The target was a nuclear transport factor 2 family protein from Actinomadura.

Target sequence: MTADNKSIVQRALAELLQTGSVDALEPLLSDDFLHHRPDSTSKTKAEWLAAVQSALTPLAGMQVEIEHLLADGDHVVMHSRRRLPDGGPETAVIDIWRIDGGLIAECWETIEPAAQAAANLTWWEPVR

Starting nanobody, numbered sequentially along the chain: EVQLVESGGGLVQAGGSLRLSCVASGITFSNGLSAWYRQPPGNERDWVATIDNKHESYADSVKGRFTVSRDNAKNTLYLQMNSLEPEDTATYYCWDNKGNIWGQGTLVTVSS

Predicted starting complex, target first:
Amino acid sequence: MTADNKSIVQRALAELLQTGSVDALEPLLSDDFLHHRPDSTSKTKAEWLAAVQSALTPLAGMQVEIEHLLADGDHVVMHSRRRLPDGGPETAVIDIWRIDGGLIAECWETIEPAAQAAANLTWWEPVR
Amino acid sequence: EVQLVESGGGLVQAGGSLRLSCVASGITFSNGLSAWYRQPPGNERDWVATIDNKHESYADSVKGRFTVSRDNAKNTLYLQMNSLEPEDTATYYCWDNKGNIWGQGTLVTVSS
């Protein structure tokens, strides 16, 4: 079960990057899929797919390296490093995926750009 | 010139084994995302296996029989295929995220 859930997530990533299109991703998501950000905002399946499609152009050539891929029950945690080509920006990403009935039902995503990591160590101080 | 070149395909009896190779030139494989796909005769291309860093995943139809691996020193991606079945007959393609490119494919035919 947990090994199958890891494969669903890795396949989803591979298909998205290989095709450059959310069309390959859409059938892997449940109809009631929700994507959550740390600011307590959420997107529905349609909203998230539109956001991802828009992002694929500026993210062209993005390389992803999975540092840790962990599963427990219906949840998969993917810790990845992502980098744009030609000396472009890097970021760490934590995605927590919930799988239901072989489909991706929910995601919680935290993104920390490498350029901001040092400043984020004092998160309790005003940034402006 | 950036290329991926698959090799190692051929005719094999059911139950046999083959190892496919995909050699990159013009780019080097990274620890990032690479994949194997296959296209059975008259059908669309299907995902087979993915490797990213040390993390591997497999289509249900090949789990336990196929193993993906990558040797960055030899700039080569591999697919070890064991316990081959006639349903595994296809042209096998490698893909790599870094160059966002495909190889030209290598044909595997599994006879019953």
């Amino acid at each position: 079960m947990t090994a199958d859930n890891k494969s669903i997530v890795q396949r989803a990533l591979a298909e998205l990057l290989q095709t450059g299109s959310v069309d390959a991703l859409e059938p892997l998501l449940s109809d009631d899929f929700l994507h959550h950000r740390p600011d307590s905002t959420s997107k529905t399946k349609a909203e998230w797919l539109a956001a991802v499609q828009s992002a694929l152009t500026p993210l062209a050539g993005m390389q992803v390296e999975i540092e840790h891929l962990l599963a427990d029950g219906d949840h998969v945690v993917m810790h990845s490093r992502r980098r744009l080509p030609d000396g472009g920006p890097e970021t760490a990403v934590i995605d927590i995926w919930r799988i239901d009935g072989g489909l991706i039902a929910e995601c919680w995503e935290t993104i920390e750009p490498a350029a901001q990591a040092a400043a984020n160590l004092t998160w309790w101080e005003p940034v402006r | 010139e950036v290329q991926l070149v698959e090799s190692g395909g051929g005719l094999v009896q059911a139950g046999g084994s083959l190892r496919l190779s995909c050699v990159a030139s013009g780019i080097t494989f990274s620890n990032g995302l690479s994949a194997w796909y296959r296209q059975p005769p008259g059908n669309e291309r299907d995902w087979v296996a993915t490797i990213d860093n040390k993390h591997e995943s497999y289509a249900d139809s090949v789990k336990g029989r196929f193993t993906v691996s990558r040797d960055n020193a030899k700039n080569t991606l591999y697919l070890q295929m064991n316990s081959l079945e006639p349903e595994d007959t296809a042209t096998y393609y490698c893909w790599d995220n870094k160059g966002n490119i495909w190889g030209q494919g290598t044909l595997v035919t599994v006879s019953s």

All structures and effects on binding described here were computed, and none has been tested experimentally.

## Round 1: S57->L

The binder's S57, in CDR2, rested against the target's helical residues S7 and Q10. Mutation to leucine was predicted to be strongly deleterious. Leucine touched target K6 and Q10, while binder L33 lost target A14 and L17, suggesting that the larger side chain shifted the interface.

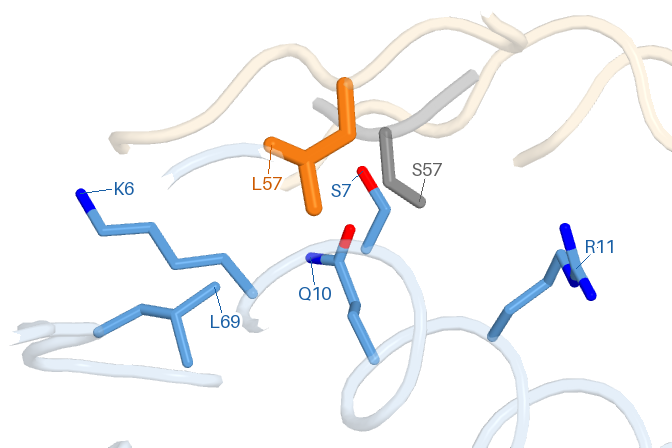
S57->L near target S7 and Q10, with the old side chain gray, the new one orange and target residues blue. These views use one predicted model apiece and draw its polar contacts as dashes; the text counts only contacts that most of the models share.

## Round 2: N97->D

In CDR3, the binder's N97 formed a hydrogen bond with the backbone of target M62. With aspartate, the design was predicted to bind far worse, and it could not be docked reliably. Aspartate is similar in size but charged and unable to donate a hydrogen bond, which may suit this target loop poorly.

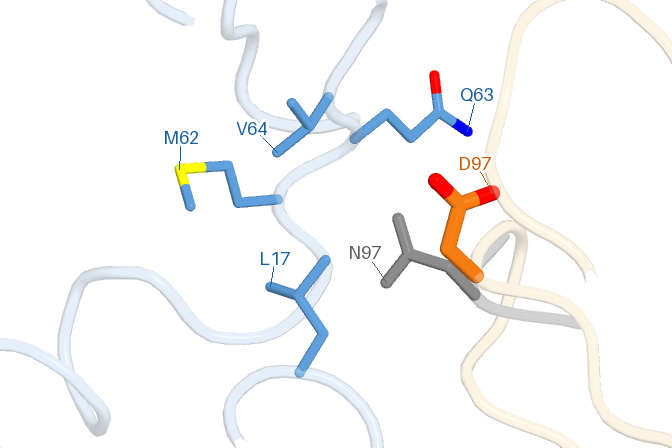
N97->D beside target L17, M62, Q63 and V64.

## Round 3: E56->T

The binder's CDR2 residue E56 only grazed target Q10. Threonine was predicted to impair binding. Its own contact was equally marginal, although binder L33 exchanged target A14 and L17 for L13. Losing the charge or adding a branched side chain may have disturbed the loop.

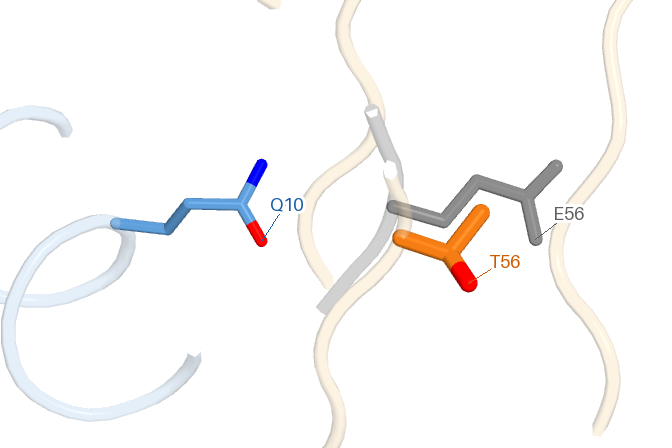
E56->T next to target Q10.

## Round 4: W95->V

W95, in the binder's CDR3, lay against L17 and Q18 on the target helix. Valine brought a large predicted loss and left the binding mode uncertain. It was probably too small to cover the surface spanned by the indole ring.

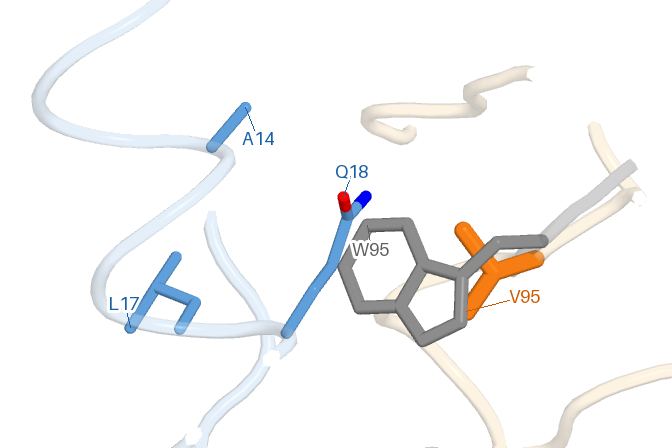
W95->V facing target A14, L17 and Q18.

## Round 5: E56->D

Binder E56, at the fringe of target Q10, was shortened to aspartate. This was predicted to be neutral, and the starting design remained the running best. Aspartate brushed target S7 and Q10, and neighboring contacts rearranged. Set beside threonine, the result suggested that negative charge mattered here more than length.

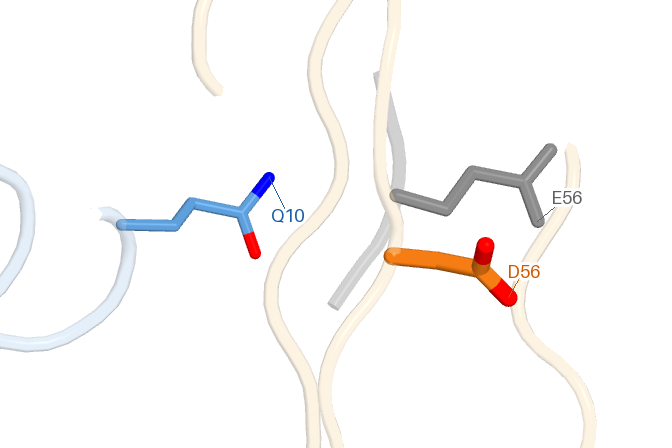
E56->D next to target Q10.

## Round 6: T50->R

The binder's T50, in CDR2, made only glancing contact with target A14. The arginine variant was far inferior by the score and had no dependable placement. A long cationic side chain may have lacked room against the helix, where target R11 also carries a positive charge.

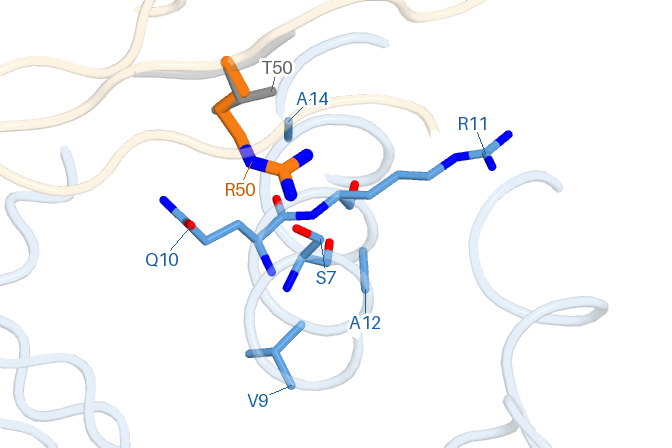
T50->R overlaid on the earlier design's pose, near target Q10, R11 and A14.

## Round 7: G32->P

G32, in the binder's CDR1, just reached target V64. Proline was predicted to impair binding severely, and the model settled on no convincing complex. So faint a contact explained little, but proline may have excluded a backbone conformation available to glycine.

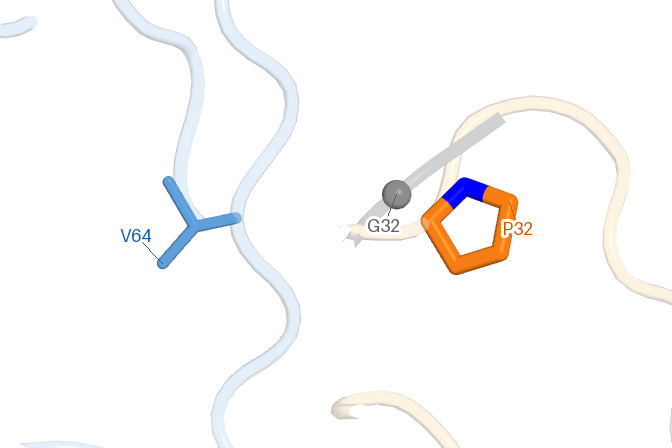
G32->P near target V64.

## Round 8: N97->Y

Binder N97, the hydrogen-bonding partner of the target's M62 backbone, was changed to tyrosine. A large loss was predicted, with no reliable bound arrangement. Together with the aspartate result, this suggested a preference for a compact, neutral amide.

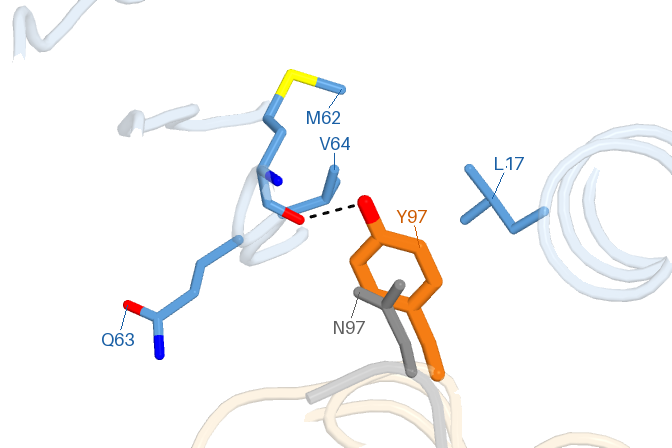
N97->Y beside target L17, M62, Q63 and V64.

## Round 9: W95->H

Histidine replaced binder W95, which covered target L17 and Q18. The variant was predicted to bind much worse, and its position on the target was unresolved. As valine had also fared poorly, the site probably needed tryptophan's broad surface, which a small polar ring could not supply.

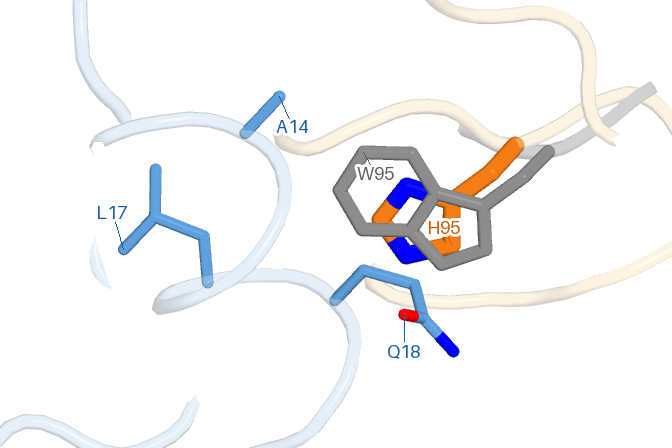
W95->H facing target A14, L17 and Q18.

## Round 10: N31->I

The binder's CDR1 residue N31 leaned on E65 in a target strand. Isoleucine was predicted to be highly deleterious. It still touched target E65, but binder D52 no longer did, and binder L33 moved from target A14 and L17 to L13. A hydrocarbon was probably a poorer neighbor for the carboxylate than an amide.

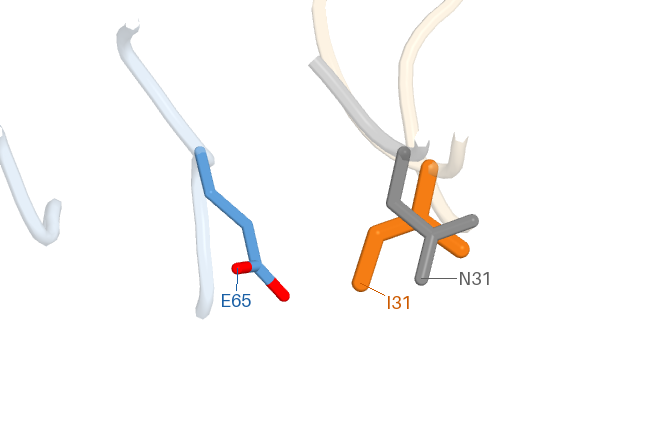
N31->I against target E65.

## Round 11: K98->Y

K98, in the binder's CDR3, lay alongside target Q63. Tyrosine was inferior by the score. It preserved that contact, while binder L33 lost target L17 and binder H55 lost its hydrogen bonds to the backbone of target I66 and E67. The local contacts did not explain these distant changes.

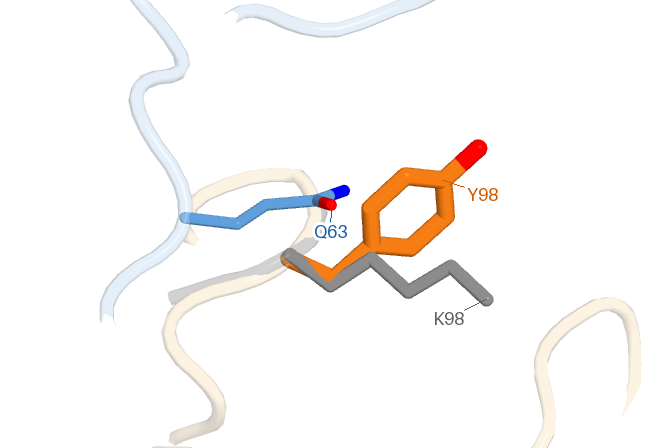
K98->Y alongside target Q63.

## Round 12: N53->A

In CDR2, binder N53 touched target E65 and hydrogen-bonded to the backbone of target I66. Truncation to alanine gave a predicted loss. Alanine made no persistent contact, so the likely cost was the removal of one of the loop's polar attachments to the strand.

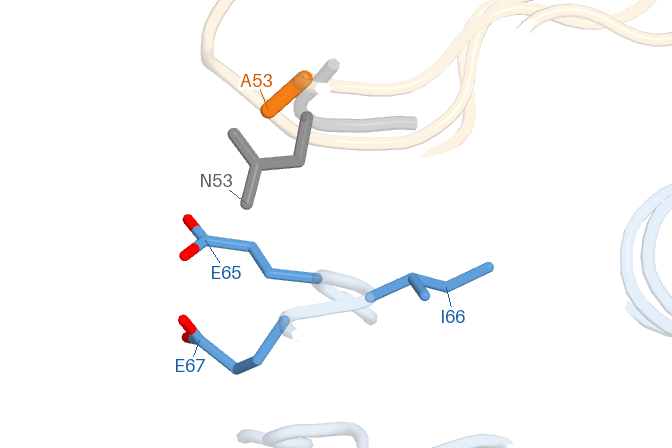
N53->A near target E65, I66 and E67.

## Round 13: D52->I

The binder's D52, also in CDR2, contacted target E65 and I66 and hydrogen-bonded to the I66 backbone. With isoleucine, predicted binding was far worse. The new side chain touched target Q10 and I66 but made no hydrogen bond, and binder H55 lost its bonds to the target's I66 and E67 backbone. A polar group at position 52 seemed necessary to hold CDR2 on the strand.

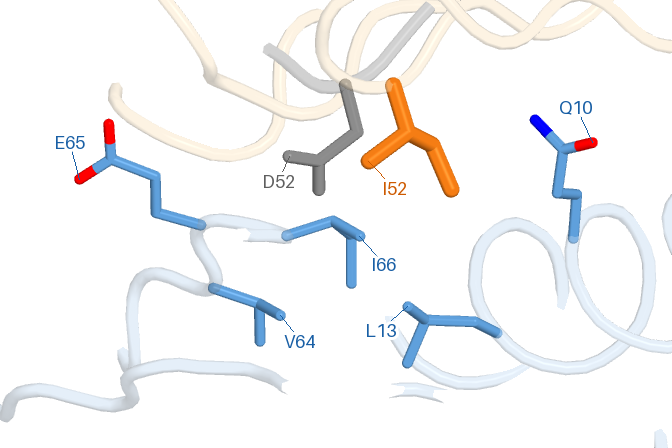
D52->I among target Q10, V64, E65 and I66.

## Round 14: L33->F

L33, in the binder's CDR1, nestled against target A14 and L17. Phenylalanine was predicted to impair binding, so the starting design was still the running best. The ring additionally reached target Q10, L13 and I66, but binder D52 and H55 both lost hydrogen bonds to the target's I66 backbone. The wider hydrophobic contact apparently did not make up for them.

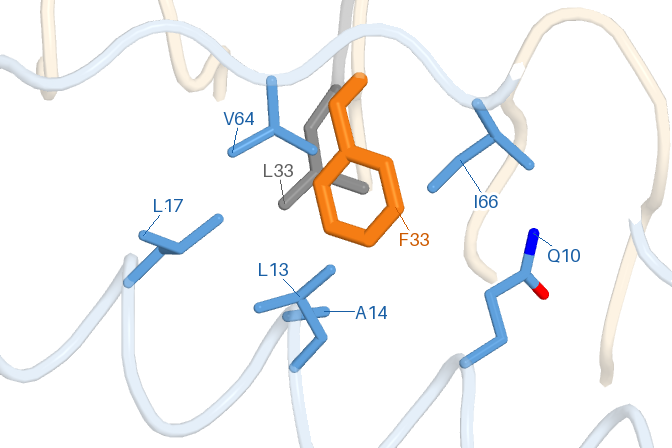
L33->F among target Q10, L13, A14, L17 and I66.

## Round 15: D52->N

Binder D52, which adjoined target E65 and I66 and bonded to the I66 backbone, was converted to asparagine. The mutation was predicted to improve binding and entered the running best. N52 hydrogen-bonded to the backbone of both target V64 and I66. Binder N97 gained contact with target L17 but lost its bond to target M62, and binder H55 lost its bond to target I66. Unlike isoleucine, the amide could both donate and accept hydrogen bonds, and it probably also relieved repulsion from target E65.

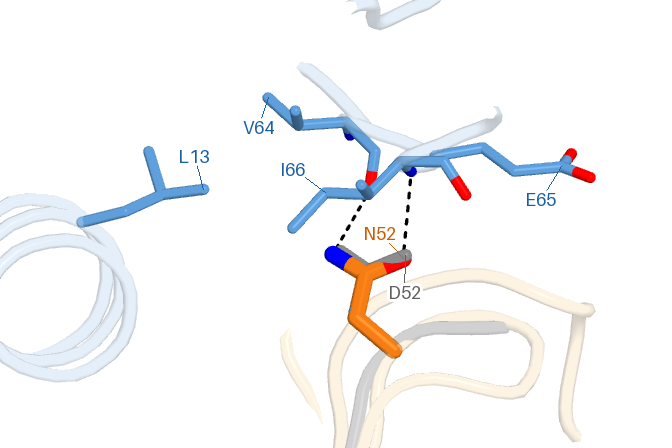
D52->N beside target V64, E65 and I66.

## Round 16: L33->F

With N52 in place, binder L33 still contacted target A14 and L17, and it was again mutated to phenylalanine. This was predicted to be beneficial and was carried forward. F33 touched target L13, A14, L17, V64 and I66, bridging helix and strand. Binder Y37 gained a hydrogen bond to target Q18, and binder N97 recovered its bond to target M62. Binder H55 lost bonds to target Q10 and E67, and binder W95 lost target L17.

The contrast with round 14 showed that the effect depended on binder position 52. Asparagine kept its strand hydrogen bonds in the presence of the ring, whereas aspartate had not, which plausibly allowed the extra hydrophobic contact to count.

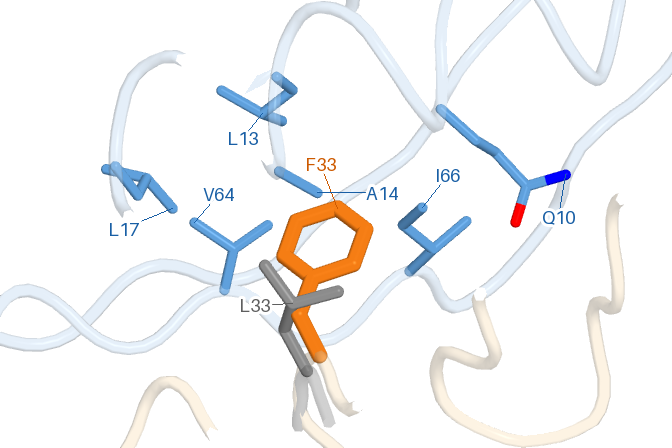
L33->F among target L13, A14, L17, V64 and I66.

## The final design and the target's preferences

The best design overall carried L33->F/D52->N. It had a confidently modeled interface and was predicted to bind far better than the starting nanobody.

Final sequence: EVQLVESGGGLVQAGGSLRLSCVASGITFSNGFSAWYRQPPGNERDWVATINNKHESYADSVKGRFTVSRDNAKNTLYLQMNSLEPEDTATYYCWDNKGNIWGQGTLVTVSS

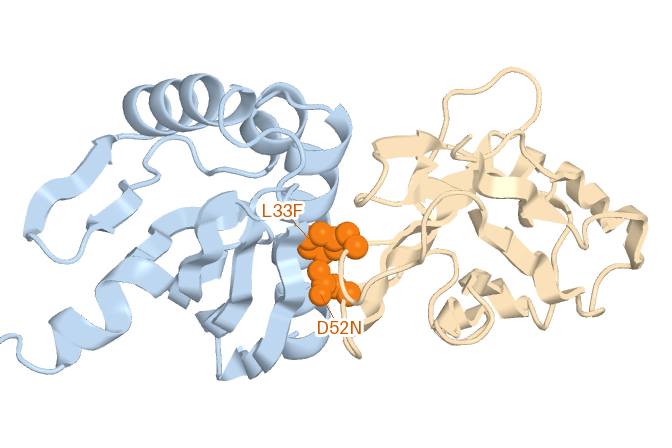
The final complex, with the target pale blue, the binder pale orange and the side chains that differ from the start as orange spheres.

The predictions favored a binder that filled the hydrophobic patch between the target's helix and strand while satisfying the adjacent strand backbone. Phenylalanine at binder position 33 suited the patch, but only alongside asparagine at 52, which bonded to target V64 and I66. Neutral amides were also preferred at binder positions 31, 53 and 97, facing target E65, I66 and M62, as was tryptophan at 95, against target Q18. Binder Y37, W47, H55, K63 and W102 made further contacts but were not varied.

Elsewhere in the binder, the predictions favored keeping glycine at 32, small polar residues at 50 and 57, an acidic residue at 56 and lysine at 98. They argued against shrinking W95, placing charge or bulk at 97, and trading the polar side chains along the target strand for hydrophobic ones.